The surface to be covered here mixes two demands. Greasy side chains on neighbouring strands need nonpolar cover, while charged and polar groups around them lose water when a binder lands and need partners in return. A small helical binder must meet both demands with few residues and hold its own shape while doing so. The target is an invasion associated locus B family protein from Rhodospirillales, and the binder is a 63-residue minibinder. All structures and all changes in binding described here are computed, not measured.

Target sequence: MACPHSHLPEPVTMRRLALALLLAAAPWAAIAAEEGKAYGDWRVACEPRPEAKGQACHLFQNQMVQGGQRLLLVRIGKLGPKAEPMIVAEVPLGLDLTLGAAAKIDPGPQVNLRPLTCTPDGCRMAAGLDDTALKAMTLAKGMVIGIVPFGRTEVLQMPVSVNGLAEGLGAIK
Starting binder sequence: MTEEQRKRLEELKAYPVNMIARYLAEADGSSGEPPISPEEDAEYKRKHKEYLELQRKVKDEEQ

In silico complex, binder last:
């Protein structure tokens, strides 16, 4: 008594479908910055642009406390509604929102970040970046995000690594 | 950057991150953990300053 064996794939019919895949071998990687590539302490993320060809890319740096909870997420790049340059920082709850946040570029300007929204995971603070700030980031020797804990007056400086920042900014132009 | 500088930068980066979380939890008033002591506050400030100085030194040497 032989059990009927089902060989579900019929290899002859699958070969016709495979020929269509050979036409999709175009080398698209040469046009966009590479999603997920690391530049020192920064990594690239890209989003499709809904109203234009190509992608809008940014760098991000994610800082975790011991135990795996996020302290700070900093994103720099084409983050505006029209892919204009921005800095966006997800900072922890407990800050004084009326004082906001600031990115201090060393050497360079201070960029004041305004609150956009808060969720249980933190507050999103953002600012546009002009050419002066972008150039300062490529030359930076240090950077911090400053916040003030609610009820205090002293600025708490969250260090942000600049290792790989210049190279990453160049890659996502 | 030297291997010793890279290791020191990694060590210094982790400590401020953990302490910042404690400062914010204290400000929120929802933590059951002990208040940050004056000794812990001084240590945070020393290590934060050391981190910034070392990062600047490394960047200067790369240029």

On the target, the nonpolar part of the site includes L71, V144, I147, L156, M158 and P159. Charges are supplied by D106, K141, R152 and E154, and polar groups by Q66, Q157 and N163. The binder offers two helices joined by a loop. The starting design, which is the first baseline, has no pose that the modelling supports with confidence, so its contacts cannot be read at the outset.

The first mutant carries E10T + Y23F, both in the binder's helix 1. E10T replaces a negative side chain with a small, neutral, polar one, and Y23F removes a hydroxyl while keeping the aromatic ring. What the old residues touch is unknown. Predicted affinity is lower, and the baseline stays as it was. The mutant also lacks a trustworthy pose, so contacts cannot explain the result, nor can the two changes be told apart.

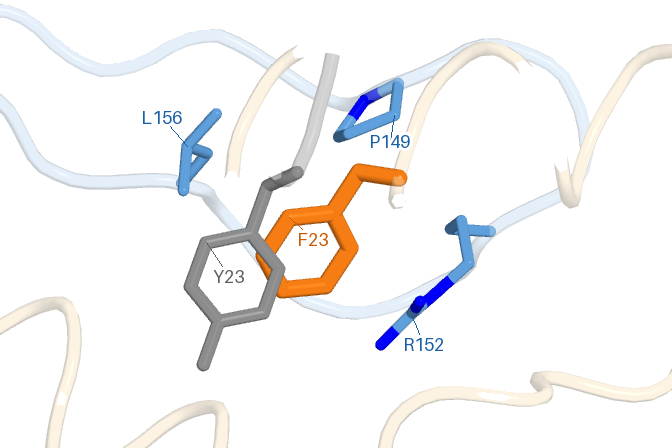
Close-up of Y23F, with the old side chain in gray, the new one in orange and target residues P149, R152 and L156 in blue. In every panel, a dashed line is a polar contact in that particular model; some don't hold up in repeat predictions, and the text doesn't count them.

The next mutant is I36V, in the loop between the helices. It trims one nonpolar side chain to a slightly smaller one, and again the old contacts are unknown. The predicted effect is positive and large, so V36 enters the baseline. The complex now has a readable pose, yet V36 itself makes no lasting contact with the target. An effect within the binder is possible, but the contacts do not show why the change helps.

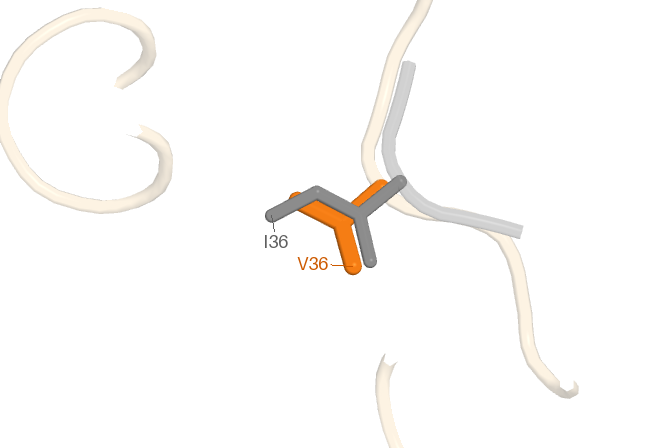
Close-up of I36V in the binder's loop, with no target residue near enough to be drawn.

With a pose to read, Y23I + H48L can be described from the interface. Binder Y23, in helix 1, rests against target L156. Binder H48, in helix 2, hydrogen-bonds to Q157 and lies against Q157 and P159. The mutant is far inferior by the score, and the baseline is kept. Its pose is no longer reliable, so new contacts cannot be assigned. Isoleucine is nonpolar but lacks tyrosine's aromatic ring, which may matter beside L156; this pair alone cannot say which change does the harm.

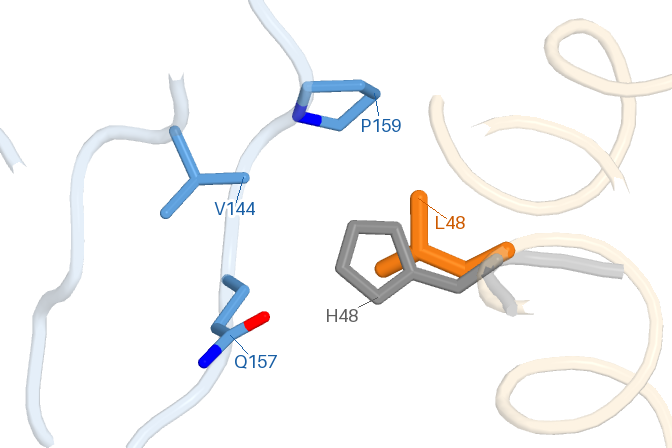
Close-up of H48L, laid onto the earlier design's pose, with target residues V144, Q157 and P159.

Y23I is then made alone, with H48 left in place. The residue being replaced is the same tyrosine, seated against L156. The change is expected to hurt binding badly, and Y23 remains in the baseline. Once more the confident pose disappears. Y23I is therefore enough by itself to produce a large predicted loss, and the likely reason is that a smaller, non-aromatic side chain fills this place less well.

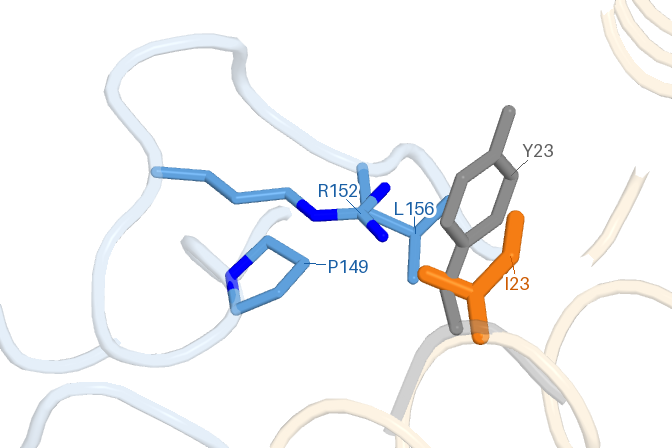
Close-up of Y23I, with target residues P149, R152 and L156.

Q5R places a positive charge near the start of helix 1, where Q5 has no stable contact with the target. Predicted affinity is much lower, and the change is not carried forward. R5 finds no stable partner either. Elsewhere, binder Q55 loses its hydrogen bond to target N163. That loss accompanies the decline, but nothing in the contacts links it clearly to position 5 or accounts for so large an effect.

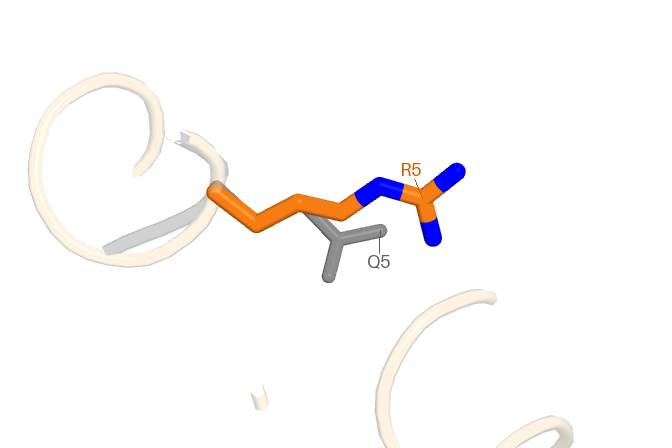
Close-up of Q5R in helix 1, with no target residue near enough to be drawn.

The following mutant combines N18E + H48L. In the baseline, the side chain of N18 in helix 1 hydrogen-bonds to the backbone of target Q66, while H48 in helix 2 has the contacts with Q157 and P159 described above. The mutant is superior by the score, and both changes join the baseline. E18 keeps the hydrogen bond to the Q66 backbone and adds contact with V65 and Q66. L48 gives up the hydrogen bond to Q157 but still covers Q157 and P159. Around them, A27 moves from G94 to R152, V17 leaves V65 and L24 leaves L95. A plausible reason is that the longer E18 reaches more of the surface while nonpolar L48 suits P159, though the gain belongs to the pair and cannot be divided.

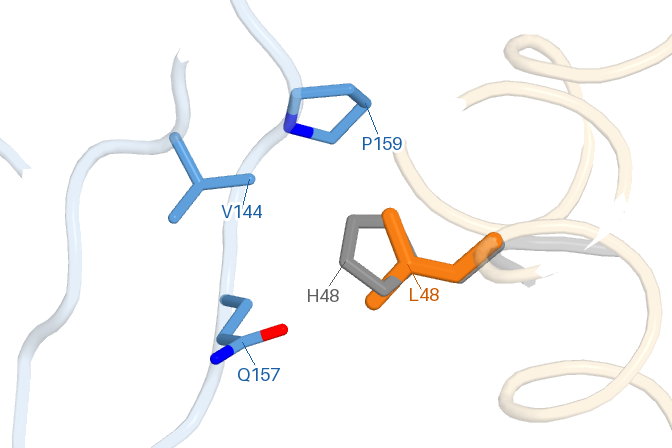
Close-up of H48L, with target residues V144, Q157 and P159.

E18Q + Y51F tests a charge and a hydroxyl. E18 now touches V65 and Q66 and bonds to the Q66 backbone; Y51, in helix 2, lies against P159. Predicted affinity is essentially unchanged, and the baseline keeps E18 and Y51. Q18 retains V65 but loses its contact and hydrogen bond with Q66. F51 stays on P159 and also reaches V160, and P16 gains contact with P159. The small losses and gains may offset each other, since phenylalanine preserves the aromatic face that tyrosine presents to P159.

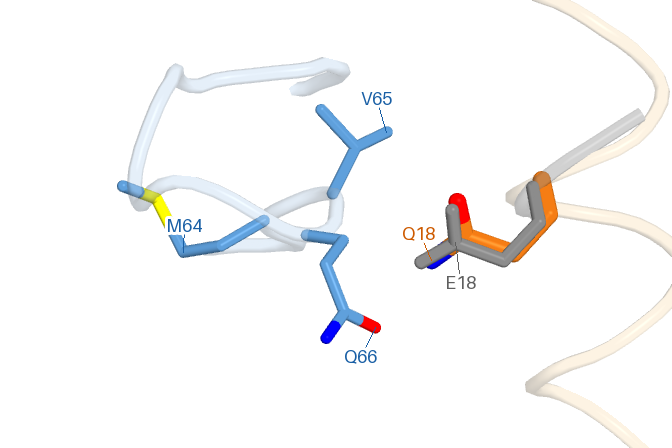
Close-up of E18Q, with target residues M64, V65 and Q66.

Q5R + P16A changes two helix 1 residues that have no stable target contact in the baseline. The combination is expected to hurt strongly and is set aside. R5 still has no stable contact, A16 only grazes L99, and the binder adopts a different pose. With the whole arrangement altered, individual contacts say little about the cause, and the pair does not separate the two changes.

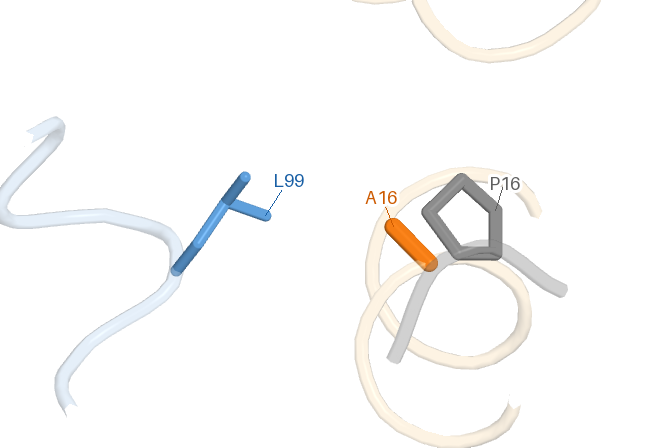
Close-up of P16A, with the old binder laid onto the new pose and target residue L99 drawn.

P16A alone leaves Q5 untouched. P16 has no stable contact to lose, yet the predicted effect is negative and large, so the proline stays. The pose again differs from the baseline's, with A16 at the edge of L99. Proline is more rigid than alanine, so it may help the binder keep a suitable shape; that is an inference, because the target contacts do not test it.

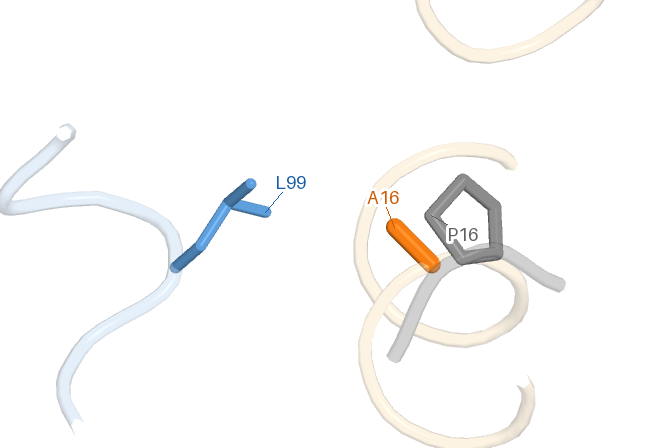
Close-up of P16A as a single change, with the old binder laid onto the new pose and target residue L99 drawn.

R56F + D60Y alters two charged residues in helix 2. R56 forms a salt bridge with target D106, lies against K141 and shares a backbone-to-backbone hydrogen bond with it. D60 also touches K141 and forms a salt bridge with it. The mutant is much inferior by the score, and neither change is adopted. No reliable pose remains from which to read new contacts. Both replacements are neutral and aromatic, so neither can restore the lost charge pairing, which probably contributes to the result. The share due to each is unresolved.

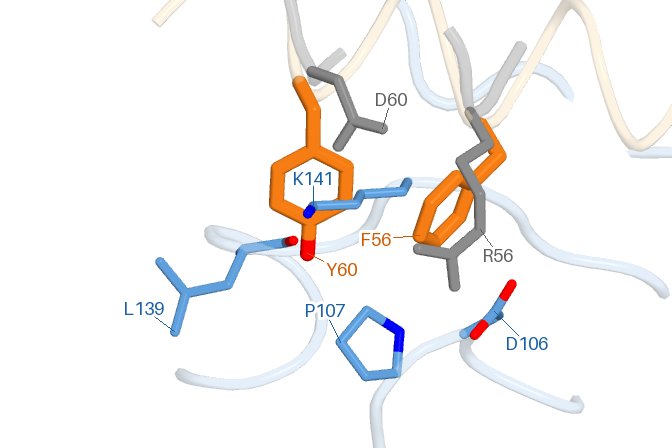
Close-up of R56F + D60Y, laid onto the earlier design's pose, with target residues D106, P107, L139 and K141.

Y51N replaces the aromatic residue that covers P159 with a small polar one. Predicted affinity falls sharply, and Y51 is retained. N51 only skims P159, and nearby Q55 loses both its contact with V162 and its hydrogen bond to N163. The likely reason is the loss of aromatic, nonpolar surface against P159, a surface that F51 keeps in the earlier mutant of nearly equal score.

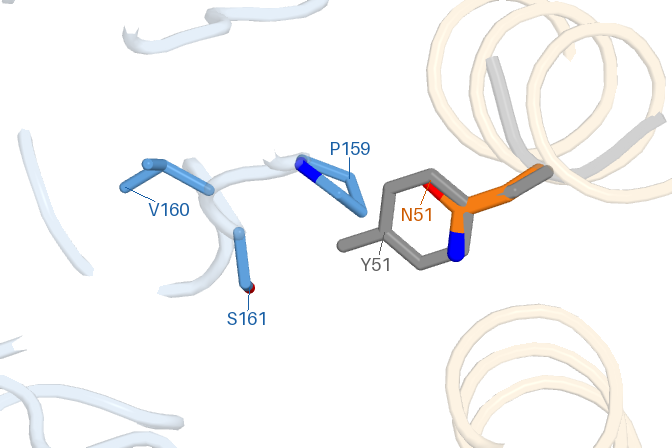
Close-up of Y51N, with target residues P159, V160 and S161.

Y23R + D60M joins a change at the L156 contact to one at the K141 salt bridge. The mutant is expected to bind far less well, and the baseline is unchanged. R23 still lies along L156, and M60 still touches K141 but has no charge to pair with it. V17 gains V65, whereas L24 loses G94, K45 loses its salt bridge with E154, and Q55 loses its hydrogen bond to N163. Replacing an aromatic ring with a charged chain beside L156 and removing the negative charge beside K141 are both reasonable suspects, but the mutant does not separate them.

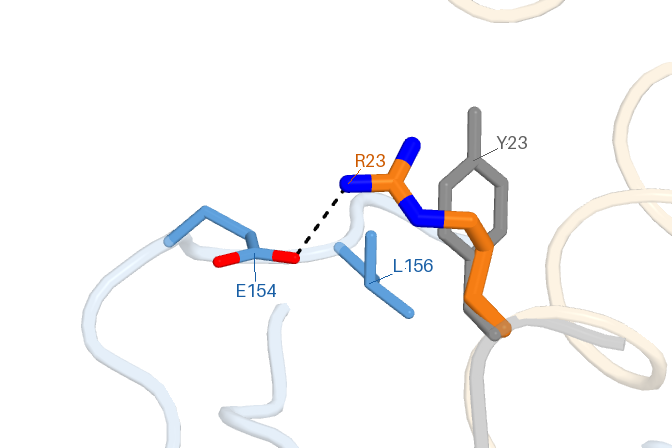
Close-up of Y23R, with target residues E154 and L156.

E26F + D60W removes two negative charges. E26, in helix 1, forms a salt bridge with target R152, and D60 has its contact and salt bridge with K141. By the score the mutant is greatly inferior, so E26 and D60 stay. F26 finds no stable contact. W60 continues to cover K141 without the salt bridge, V17 gains V65, and A27 loses R152. Contact with K141 evidently does not ensure a good score, and the loss of charge pairing is a likely contributor, though blame cannot be assigned to one change.

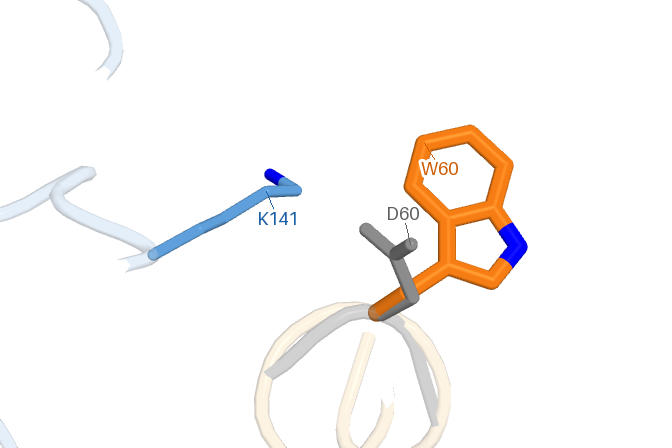
Close-up of D60W, with target residue K141.

E18F + Q63E pairs a helix 1 change with one near the end of the chain. E18 has its contacts with V65 and Q66 and its bond to the Q66 backbone, while Q63 sits at the margin of K141. The predicted effect is strongly negative, and the baseline does not move. F18 loses the V65 and Q66 contacts and just brushes L71; E63 remains at the margin of K141. I20 loses L71 and A27 loses R152. Phenylalanine cannot replace the side-chain hydrogen bond to Q66, which may be part of the reason, but the contribution of Q63E is unknown.

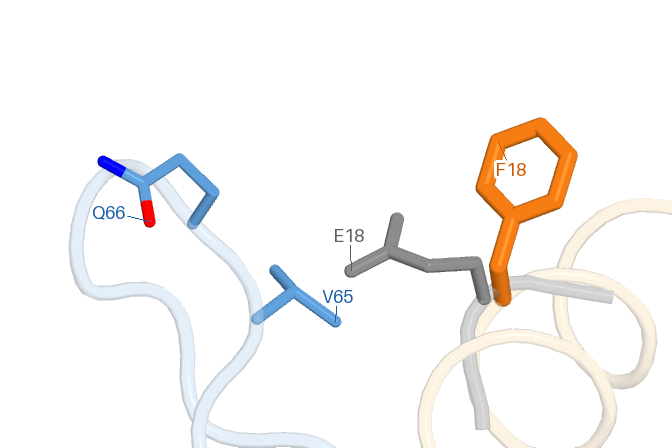
Close-up of E18F, with target residues V65 and Q66.

K45H acts on the salt bridge between binder K45, in helix 2, and target E154. Predicted affinity stays about level, and K45 is kept. H45 has no stable contact with the target, so the salt bridge is gone at little predicted cost. This pairing therefore seems to contribute little to the score.

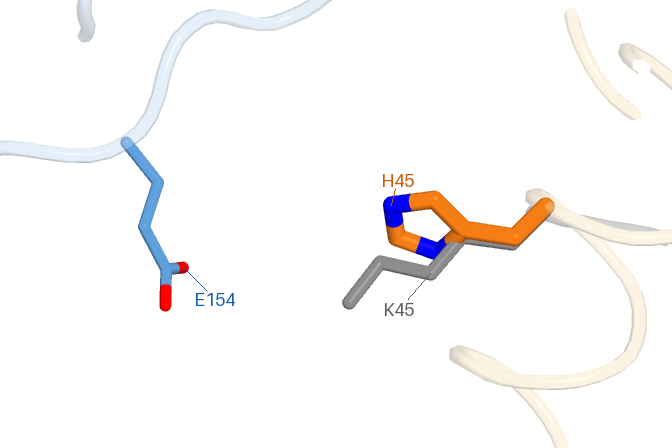
Close-up of K45H, with target residue E154.

I20A shortens a nonpolar side chain in helix 1 that touches L71, L156 and M158. The score barely distinguishes the mutant from the baseline, which keeps I20. A20 still meets all of those residues. Nearby, P16 gains P159, L24 exchanges P149 for L95, and A27 exchanges R152 for G94. The extra bulk of isoleucine may be dispensable because the smaller side chain preserves the local contacts.

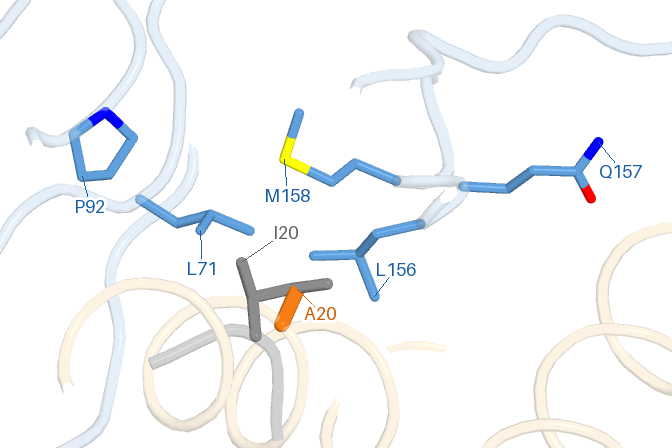
Close-up of I20A, with target residues L71, P92, L156, Q157 and M158.

The best design overall is the baseline carrying I36V, N18E and H48L. Its predicted affinity is far higher than that of the start, and its modelled interface is confident.

Final binder sequence: MTEEQRKRLEELKAYPVEMIARYLAEADGSSGEPPVSPEEDAEYKRKLKEYLELQRKVKDEEQ

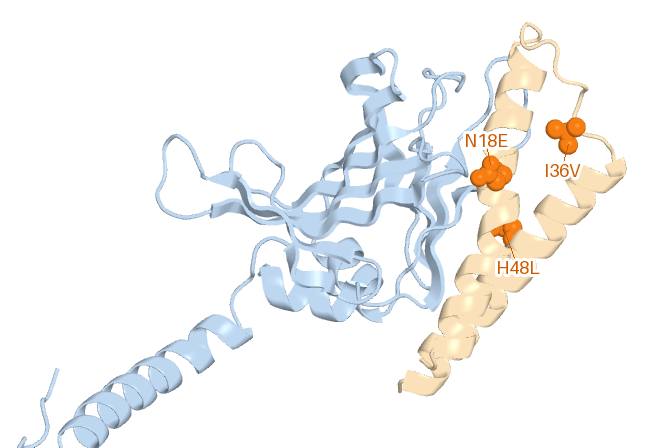
The whole final complex, with the target in pale blue, the binder in pale orange and the side chains that differ from the start as orange spheres.

The predictions favor a binder that covers the nonpolar strands and answers the charges at their edge. Position 23 favors tyrosine against L156: isoleucine alone is strongly unfavorable, and arginine fares badly in a pair. Position 51 favors an aromatic ring against P159; phenylalanine is tolerated in a pair, whereas asparagine is not. Leucine at 48 fits the surface of Q157 and P159, although its benefit is seen only together with N18E. At position 20, a small nonpolar residue suffices.

Near Q66, position 18 favors a polar side chain. Glutamate belongs to the improved pair and glutamine is tolerated in another, while phenylalanine appears in a poor one. At the K141 end, it is prudent to keep D60 negative and R56 positive, the latter facing D106. Neutral replacements there accompany large predicted losses, but always in combinations. E26 opposite R152 deserves the same caution, while K45 opposite E154 looks more open to change.

Residues away from the target also matter. The predictions favor P16 and V36 and disfavor arginine at 5, even though none of these positions explains its effect through stable target contacts. A sound design should therefore preserve the binder's overall pose as well as its visible interface.